# Side-chain replacements in a nanobody designed against toxin HigB-1

The target is HigB-1, the toxin of a bacterial toxin–antitoxin pair.

Target sequence: MIQSFADKDSRAFFEGKRVRRLERVAGPLVRKLTQLDEADELRDLASVPGNRLERLHTGEYSIRVNQQMRIVFRWTDEGPSHVKVEDYH

The site spans helical residues F13 to E15, a helical stretch from E23 to E38, the loop residues G16 to R18, and M1 at the amino terminus. The binder is a 117-residue nanobody with three variable loops, CDR1, CDR2 and CDR3.

Starting binder: EVQLVESGGGLVQPGGSLRLSCAASGGTISSYIIGWFRQAPGKEREFVAAILASSGYTAYADSVKGRFTISADNSKNTAYLQMNSLKPEDTAVYYCAKGLSKFGSDWGQGTLVTVSS

The predicted pose of the binder on its target:
């Protein structure tokens, strides 16, 4: 279960609000945030090939939303935290 | 601001179908992501399906994929959950809500679906 968000746009989207910068990825984003919220273990995310689960240099993890966007998060004992939707770079 | 009211629940045999409705007032559903959730007795509330009503993008829980279809009719300001091939495990109170969070204070009374022979 998602514990926290790192930015207001990602939280607003998860709470059901229309977020302009996320509109073009809204469909995949609904699916990916739902998968993240339902995950009990990192392996639940890793088993989905389209997620392309990676461990970043910062110790955070990422899953792919599309070719241009990803979800970055920390993994804790209570679940994912500091969740944010961002462009690749 | 937007208020959502569920309806369409009932008793149905295994293999049967029901269509649930999520009627909105005080706002337009095209401004929101509409989610369906369910809670069986003694269990935690779980995600079922969601739609971004403006575009028709959808997502489903794995347990309902291929059997349930979420849709929206913006002219009626209503989202629908078509439930086919119902199983006893689908027995629950069904809720519609704004967003993807299983938690919040904005939940209605829900609509009871009972799948039993």
């Amino acid at each position: 279960m998602i514990q926290s968000f790192a930015d207001k746009d990602s939280r607003a989207f998860f709470e059901g609000k229309r977020v302009r910068r996320l509109e073009r990825v809204a469909g995949p984003l609904v699916r990916k945030l739902t998968q993240l919220d339902e995950a009990d273990e990192l392996r639940d995310l890793a088993s989905v090939p389209g997620n392309r689960l990676e461990r970043l240099h910062t110790g955070e993890y990422s899953i792919r939303v599309n070719q241009q966007m990803r979800i970055v998060f920390r993994w804790t004992d209570e679940g994912p935290s500091h969740v944010k939707v961002e462009d690749y770079h | 601001e937007v208020q959502l009211v569920e309806s369409g629940g009932g008793l149905v045999q295994p293999g049967g179908s029901l269509r649930l409705s999520c009627a909105a007032s005080g706002g337009t559903i095209s401004s929101y992501i509409i989610g369906w959730f369910r809670q069986a007795p003694g269990k935690e509330r779980e995600f079922v399906a969601a739609i971004l009503a403006s575009s028709g993008y959808t997502a489903y829980a794995d347990s309902v994929k291929g059997r349930f279809t979420i849709s929206a009719d913006n002219s009626k300001n209503t989202a629908y959950l078509q439930m086919n091939s119902l199983k006893p495990e689908d027995t629950a109170v069904y809720y519609c809500a704004k967003g993807l969070s299983k938690f919040g204070s904005d939940w209605g009374q829900g609509t009871l679906v009972t799948v039993s022979s």

Residues are numbered sequentially along each chain, without an antibody numbering scheme. All structures and binding outcomes here are computed, and none has been measured. Each design makes two replacements in the incumbent, the best binder so far, and is compared with it.

## Design 1: I to V at position 33, L to D at position 52

After these replacements, the predicted affinity is lower, and the starting binder remains the incumbent. In CDR1, V33 keeps the backbone hydrogen bond to target G16 but loses isoleucine's packing against target F13, G16 and V30. In CDR2, D52 only grazes target A26, against which leucine packs. Binder K102 also loses its salt bridge to target E38. Reduced nonpolar contact is a plausible cause.

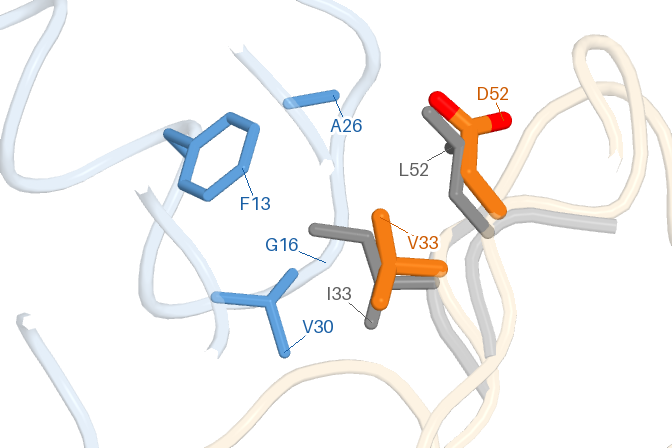
I to V at position 33 and L to D at position 52 near target F13, G16, A26 and V30, with old side chains gray, new ones orange and target residues blue. Throughout, dashed lines are the polar contacts of just the one model drawn; the description keeps to bonds found in a majority of the models.

## Design 2: S to N at position 31, S to A at position 101

Predicted binding after these replacements is about the same, so neither is kept. N31 in CDR1 preserves the hydrogen bond to target R18, which involves only backbone atoms. A101 in CDR3 lies against target F14 as serine does, suggesting that the hydroxyl is dispensable.

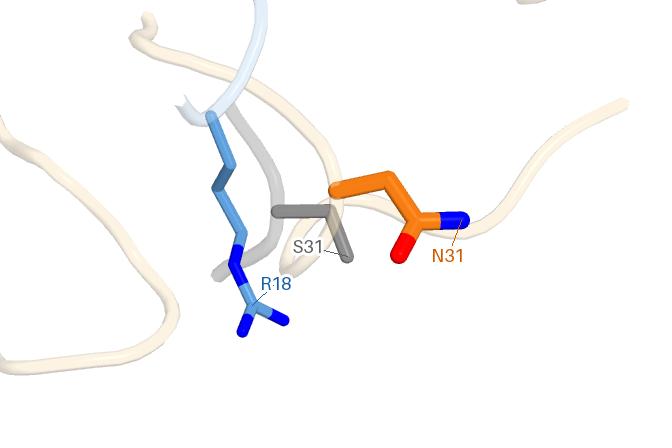
S to N at position 31, with target R18.

## Design 3: S to D at position 101, F to W at position 103

These CDR3 replacements render the modelled binder scarcely more or less sticky toward the target, and the incumbent stands. W103 retains phenylalanine's contact with target M1 and adds a hydrogen bond to target D37. D101 still meets target F14 but brings a negative charge near that same D37. The new bond and the repulsion may offset each other.

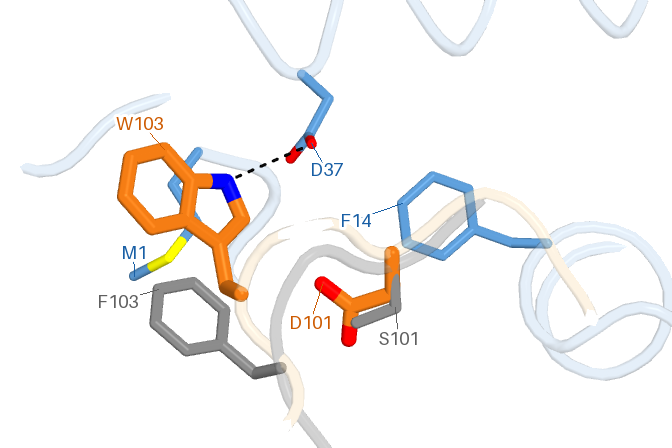
F to W at position 103 and S to D at position 101, with target M1, F14 and D37.

## Design 4: A to Y at position 59, K to H at position 102

This pair leaves the binder's predicted hold much as it was and is not retained. In CDR2, alanine only brushes target V30 and R31, whereas Y59 packs against target R31 and T34. In CDR3, H102 exchanges the salt bridge to target E38 for contact with target M1 and a hydrogen bond to the backbone of target I2. Binder S31 and F103 lose contacts, so the interface appears rearranged without net benefit.

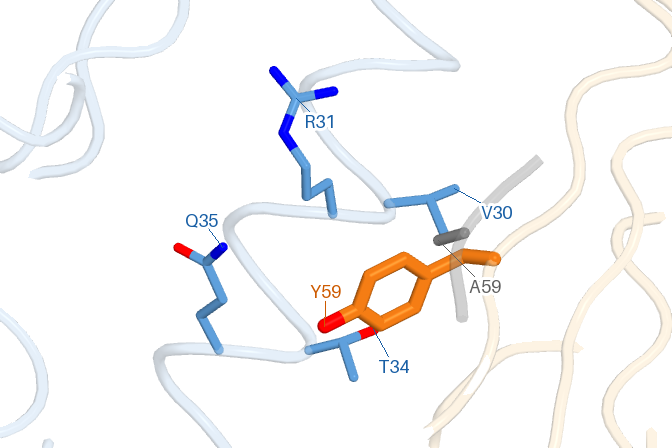
A to Y at position 59, with target V30, R31, T34 and Q35.

## Design 5: K to S at position 98, S to N at position 101

This CDR3 variant is predicted to be a weaker binder than the incumbent and is discarded. The long lysine rests against target G16, while S98 hardly reaches target E15 and G16. N101 keeps the contact with target F14 and adds a hydrogen bond to target E15, which may be too little to repay the lost packing.

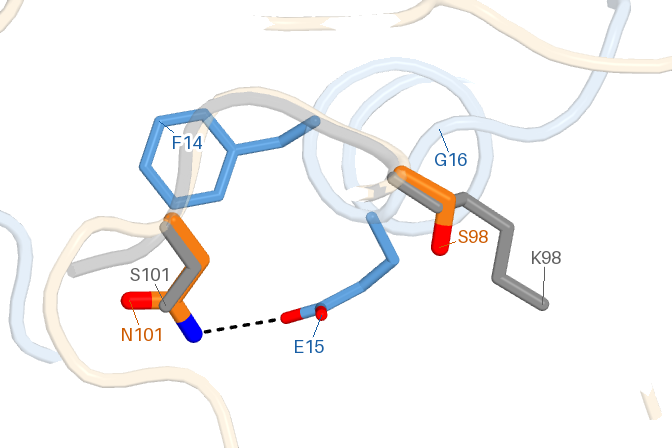
S to N at position 101 and K to S at position 98, with target F14, E15 and G16.

## Design 6: T to N at position 58, K to Y at position 102

Swapped into the incumbent, these replacements impair predicted binding and are dropped. Neither residue at CDR2 position 58 steadily touches the target. Y102 gives up the salt bridge to target E38 and packs against target M1, while binder F103 loses its own contact there. H102 makes a similar exchange in design 4 without a net loss, so tyrosine's bulk or the replacement at position 58 may matter.

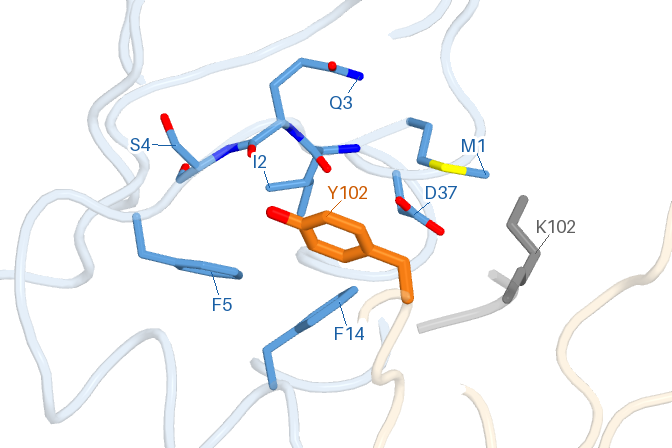
K to Y at position 102, with the old binder laid onto the new pose near target M1 to F5, F14 and D37.

## Design 7: K to L at position 102, F to R at position 103

After these CDR3 replacements, the computed affinity is about the same, and the incumbent is unchanged. L102 cannot form lysine's salt bridge to target E38 and only skims target D37. R103 keeps the packing against target M1 and forms a salt bridge to target D37. Moving the positive charge along the loop seems to trade one acidic partner for another.

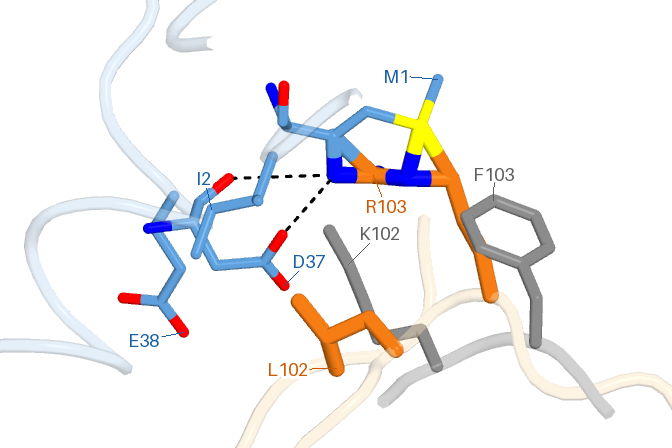
F to R at position 103 and K to L at position 102, with target M1, I2, D37 and E38.

## Design 8: F to R at position 103, G to A at position 104

Predicted binding after these CDR3 replacements is stronger, and this design becomes the incumbent. R103 packs against target M1 as phenylalanine does, and neither residue at position 104 makes steady contact. The contacts do not explain the gain. Arginine may suit the nearby acidic surface, and alanine may stiffen the loop.

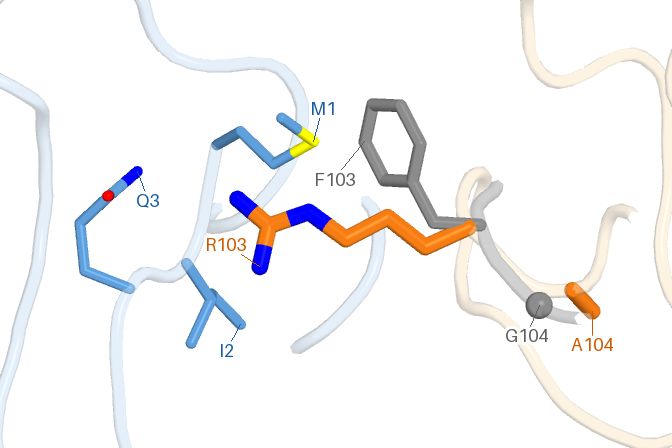
F to R at position 103 and G to A at position 104, with target M1, I2 and Q3.

## Design 9: S to Y at position 31, L to T at position 100

These replacements render the binder far less sticky in the prediction and are rejected. The variant cannot be placed reliably on the target, so its contacts are unknown. In the incumbent, S31 only brushes target G16 to R18, whereas L100 in CDR3 packs against target F14 and V30 and shares a backbone hydrogen bond with F14. A smaller, polar threonine probably suits that hydrophobic patch poorly, though Y31 may contribute.

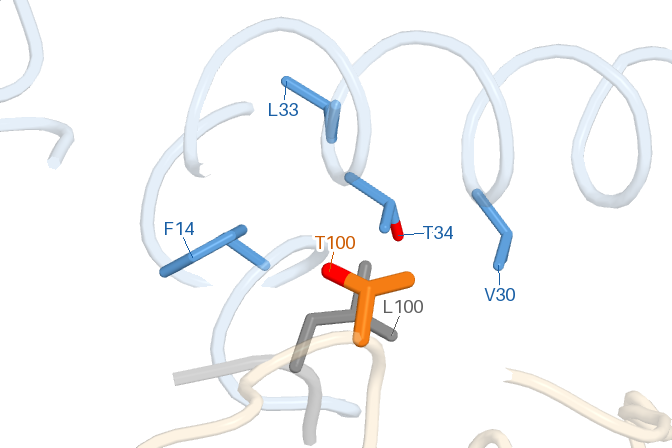
L to T at position 100, with target F14, V30, L33 and T34.

## Design 10: S to D at position 31, Y to I at position 57

This pair leaves the predicted hold tighter, and both replacements are carried forward. D31, like serine, only grazes target G16 to R18. In CDR2, tyrosine's packing against target G27 gives way to light contact between I57 and target E23, A26 and G27, while binder A59 now packs against target V30. Aspartate may complement target K17 and R18 at a distance, or the smaller I57 may let CDR2 settle closer.

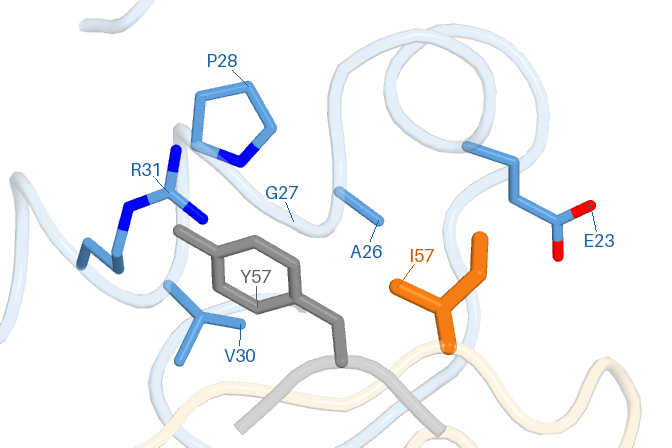
Y to I at position 57, with target E23, A26, G27, P28, V30 and R31.

## Design 11: A to P at position 53, K to L at position 102

This variant is predicted to be a stronger binder and becomes the incumbent. Position 53 makes no steady contact before or after, but proline may restrain CDR2. K102, which by now rests against target M1, gives way to a leucine that packs against target E38 and hydrogen-bonds through its backbone to target D37. Lysine no longer has a salt bridge to lose, which may explain the contrast with design 7. The gain comes despite binder K65 approaching the like-charged target R31.

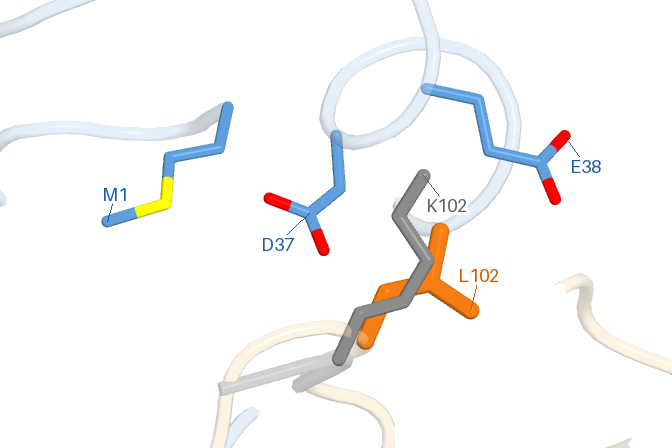
K to L at position 102, with target M1, D37 and E38.

## Design 12: L to A at position 100, L to F at position 102

Swapped into the incumbent, these replacements severely impair predicted binding and are discarded. A100 loses leucine's packing against target F13, F14 and V30, along with the backbone hydrogen bond to F14. F102 leaves target D37 and E38, and both new residues merely brush target F14. Framework F47 and CDR2 I57 of the binder also lose contacts, suggesting that the disturbance spreads beyond CDR3.

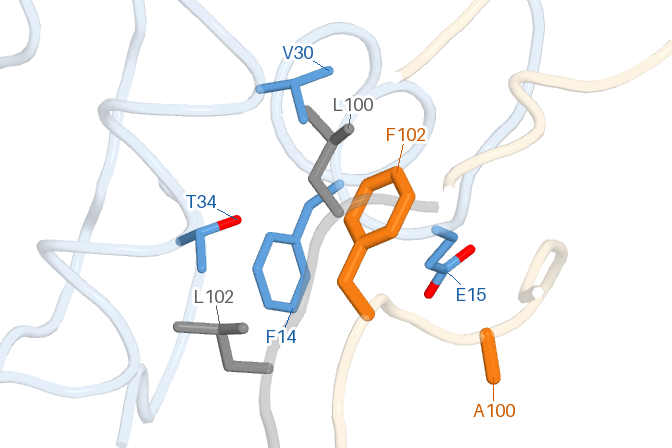
L to A at position 100 and L to F at position 102, with the old binder laid onto the new pose near target F14, E15, V30 and T34.

## Design 13: L to G at position 52, T to V at position 58

After these CDR2 replacements, the predicted affinity is much lower, and neither is kept. Glycine has no side chain to take over leucine's packing against target A26, and it may also loosen the loop. V58 loses only threonine's faint contact with target G27. As in design 1, removing L52 is a likely contributor.

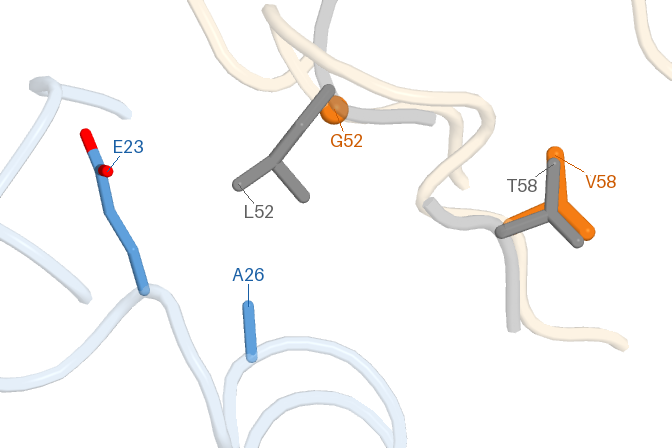
L to G at position 52 and T to V at position 58, with target E23 and A26.

## Design 14: L to R at position 100, S to N at position 101

Predicted binding after these replacements is far weaker, and the incumbent stands. No trustworthy pose emerges. Arginine would put a charge where leucine meets target F13, F14 and V30, probably an unfavorable setting. N101 can keep serine's contact with target F14, as design 5 shows, but cannot be cleared of a role.

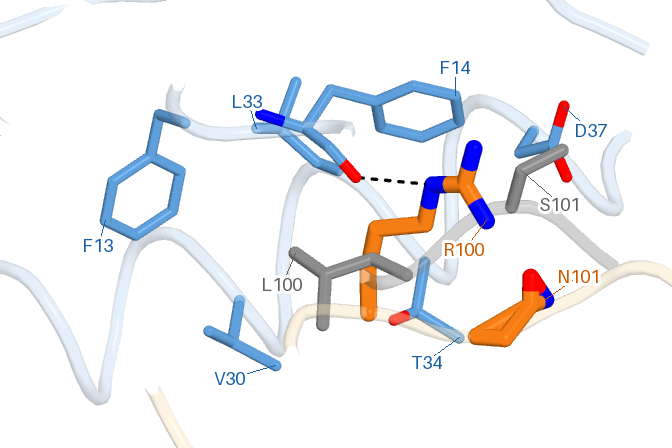
L to R at position 100 and S to N at position 101, with target F13, F14, V30, L33, T34 and D37.

## Design 15: L to T at position 52, R to Q at position 103

These replacements render the modelled binder much less sticky and are not retained. T52 scarcely reaches target A26, again giving up leucine's packing. Q103 still lies against target M1 but lacks arginine's positive charge, which may matter near target D37.

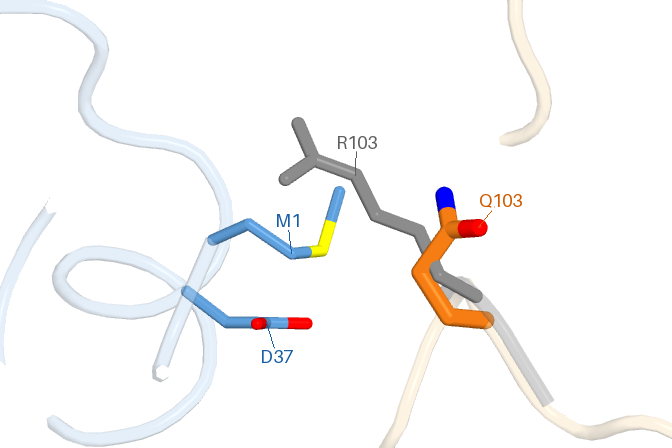
R to Q at position 103, with target M1 and D37.

## Design 16: D to T at position 31, G to L at position 99

This pair leaves the predicted hold far looser, with no dependable pose, and is rejected. Threonine removes a negative charge that sits loosely beside target R18. G99 in CDR3 lightly touches target F14 to G16, between binder K98 and L100. Leucine may not fit there, or the loop may need glycine's backbone freedom.

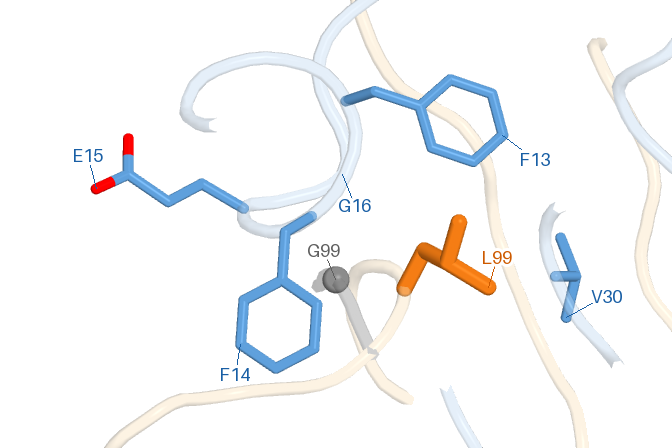
G to L at position 99, with target F13 to G16 and V30.

## Design 17: S to R at position 30, L to I at position 102

This variant is predicted to be about as effective a binder as the incumbent, which stays. R30 in CDR1 only brushes target R18, as serine does. I102 trades leucine's contacts with target D37 and E38 for packing against target M1, and binder K65 no longer lies close to target R31. Position 102 appears able to use either neighboring surface.

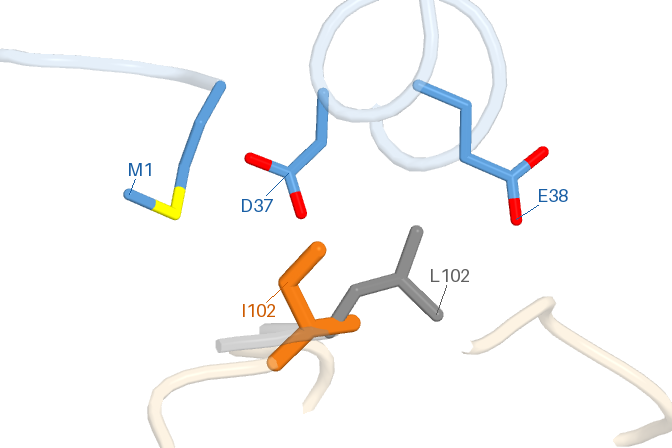
L to I at position 102, with target M1, D37 and E38.

## Design 18: I to Y at position 57, R to N at position 103

Swapped into the incumbent, these replacements greatly impair predicted binding and are dropped. Y57 packs against target A26 as isoleucine now does, and N103 still meets target M1, so the contacts do not account for the loss. The result is consistent with a preference for I57 (design 10), for R103 (designs 8 and 15), or for both.

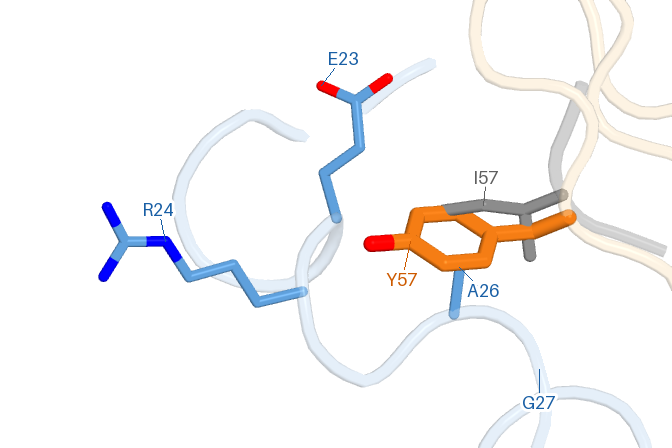
I to Y at position 57, with target E23, R24, A26 and G27.

## Design 19: L to D at position 52, G to M at position 99

After these replacements, the predicted affinity is much lower, and the incumbent is retained. The pose is too uncertain to assign contacts. Aspartate would put a charge at the nonpolar contact with target A26, and methionine would add bulk where glycine skims target F14 to G16. Each echoes an earlier loss, in designs 1 and 16 respectively.

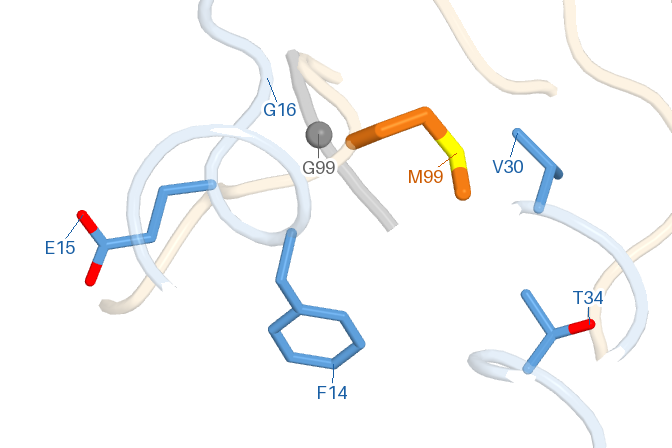
G to M at position 99, with the variant laid onto the earlier design's pose near target F14, E15, G16, V30 and T34.

## The final binder

The best overall is design 11, which has a confidently modelled interface and is predicted to bind far more strongly than the starting binder. It carries S to D at position 31, A to P at position 53, Y to I at position 57, K to L at position 102, F to R at position 103 and G to A at position 104.

Final binder: EVQLVESGGGLVQPGGSLRLSCAASGGTISDYIIGWFRQAPGKEREFVAAILPSSGITAYADSVKGRFTISADNSKNTAYLQMNSLKPEDTAVYYCAKGLSLRASDWGQGTLVTVSS

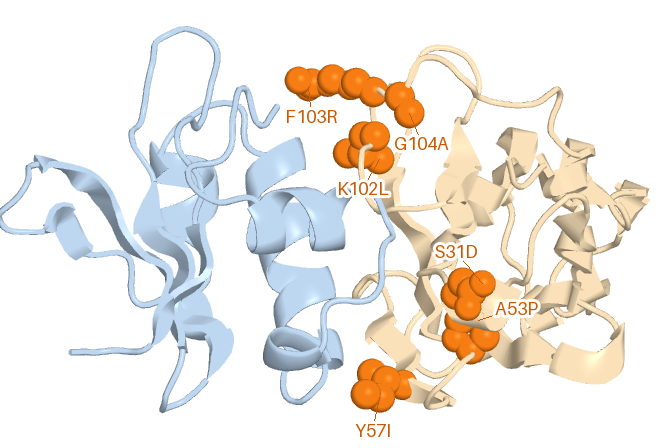
The whole final complex, with the target pale blue, the binder pale orange and side chains that differ from the start as orange spheres.

## What the target wants from a binder

Because replacements come in pairs, preferences at single positions are inferences. The predictions favor a hydrophobic center, with binder L100 against target F13, F14 and V30 and binder I33 against target F13 and G16, both secured by backbone hydrogen bonds. Around it, binder L52 and I57 cover target A26, and binder F47 and A59 meet target V30, with F47 also reaching target T34. The long binder K98 rests on target G16, binder S101 lies against target F14, and binder S54 hydrogen-bonds to target R18.

At the edges, the predictions favor arginine at position 103, against target M1 and near an acidic surface, and leucine or isoleucine at position 102. D31, P53 and A104 accompany gains with little direct contact.

The predictions disfavor smaller or charged substitutes for L52 and L100, bulky residues in place of G99, and glutamine or asparagine in place of R103. With less support, they also disfavor shortening I33 or K98 and placing tyrosine or phenylalanine at position 102.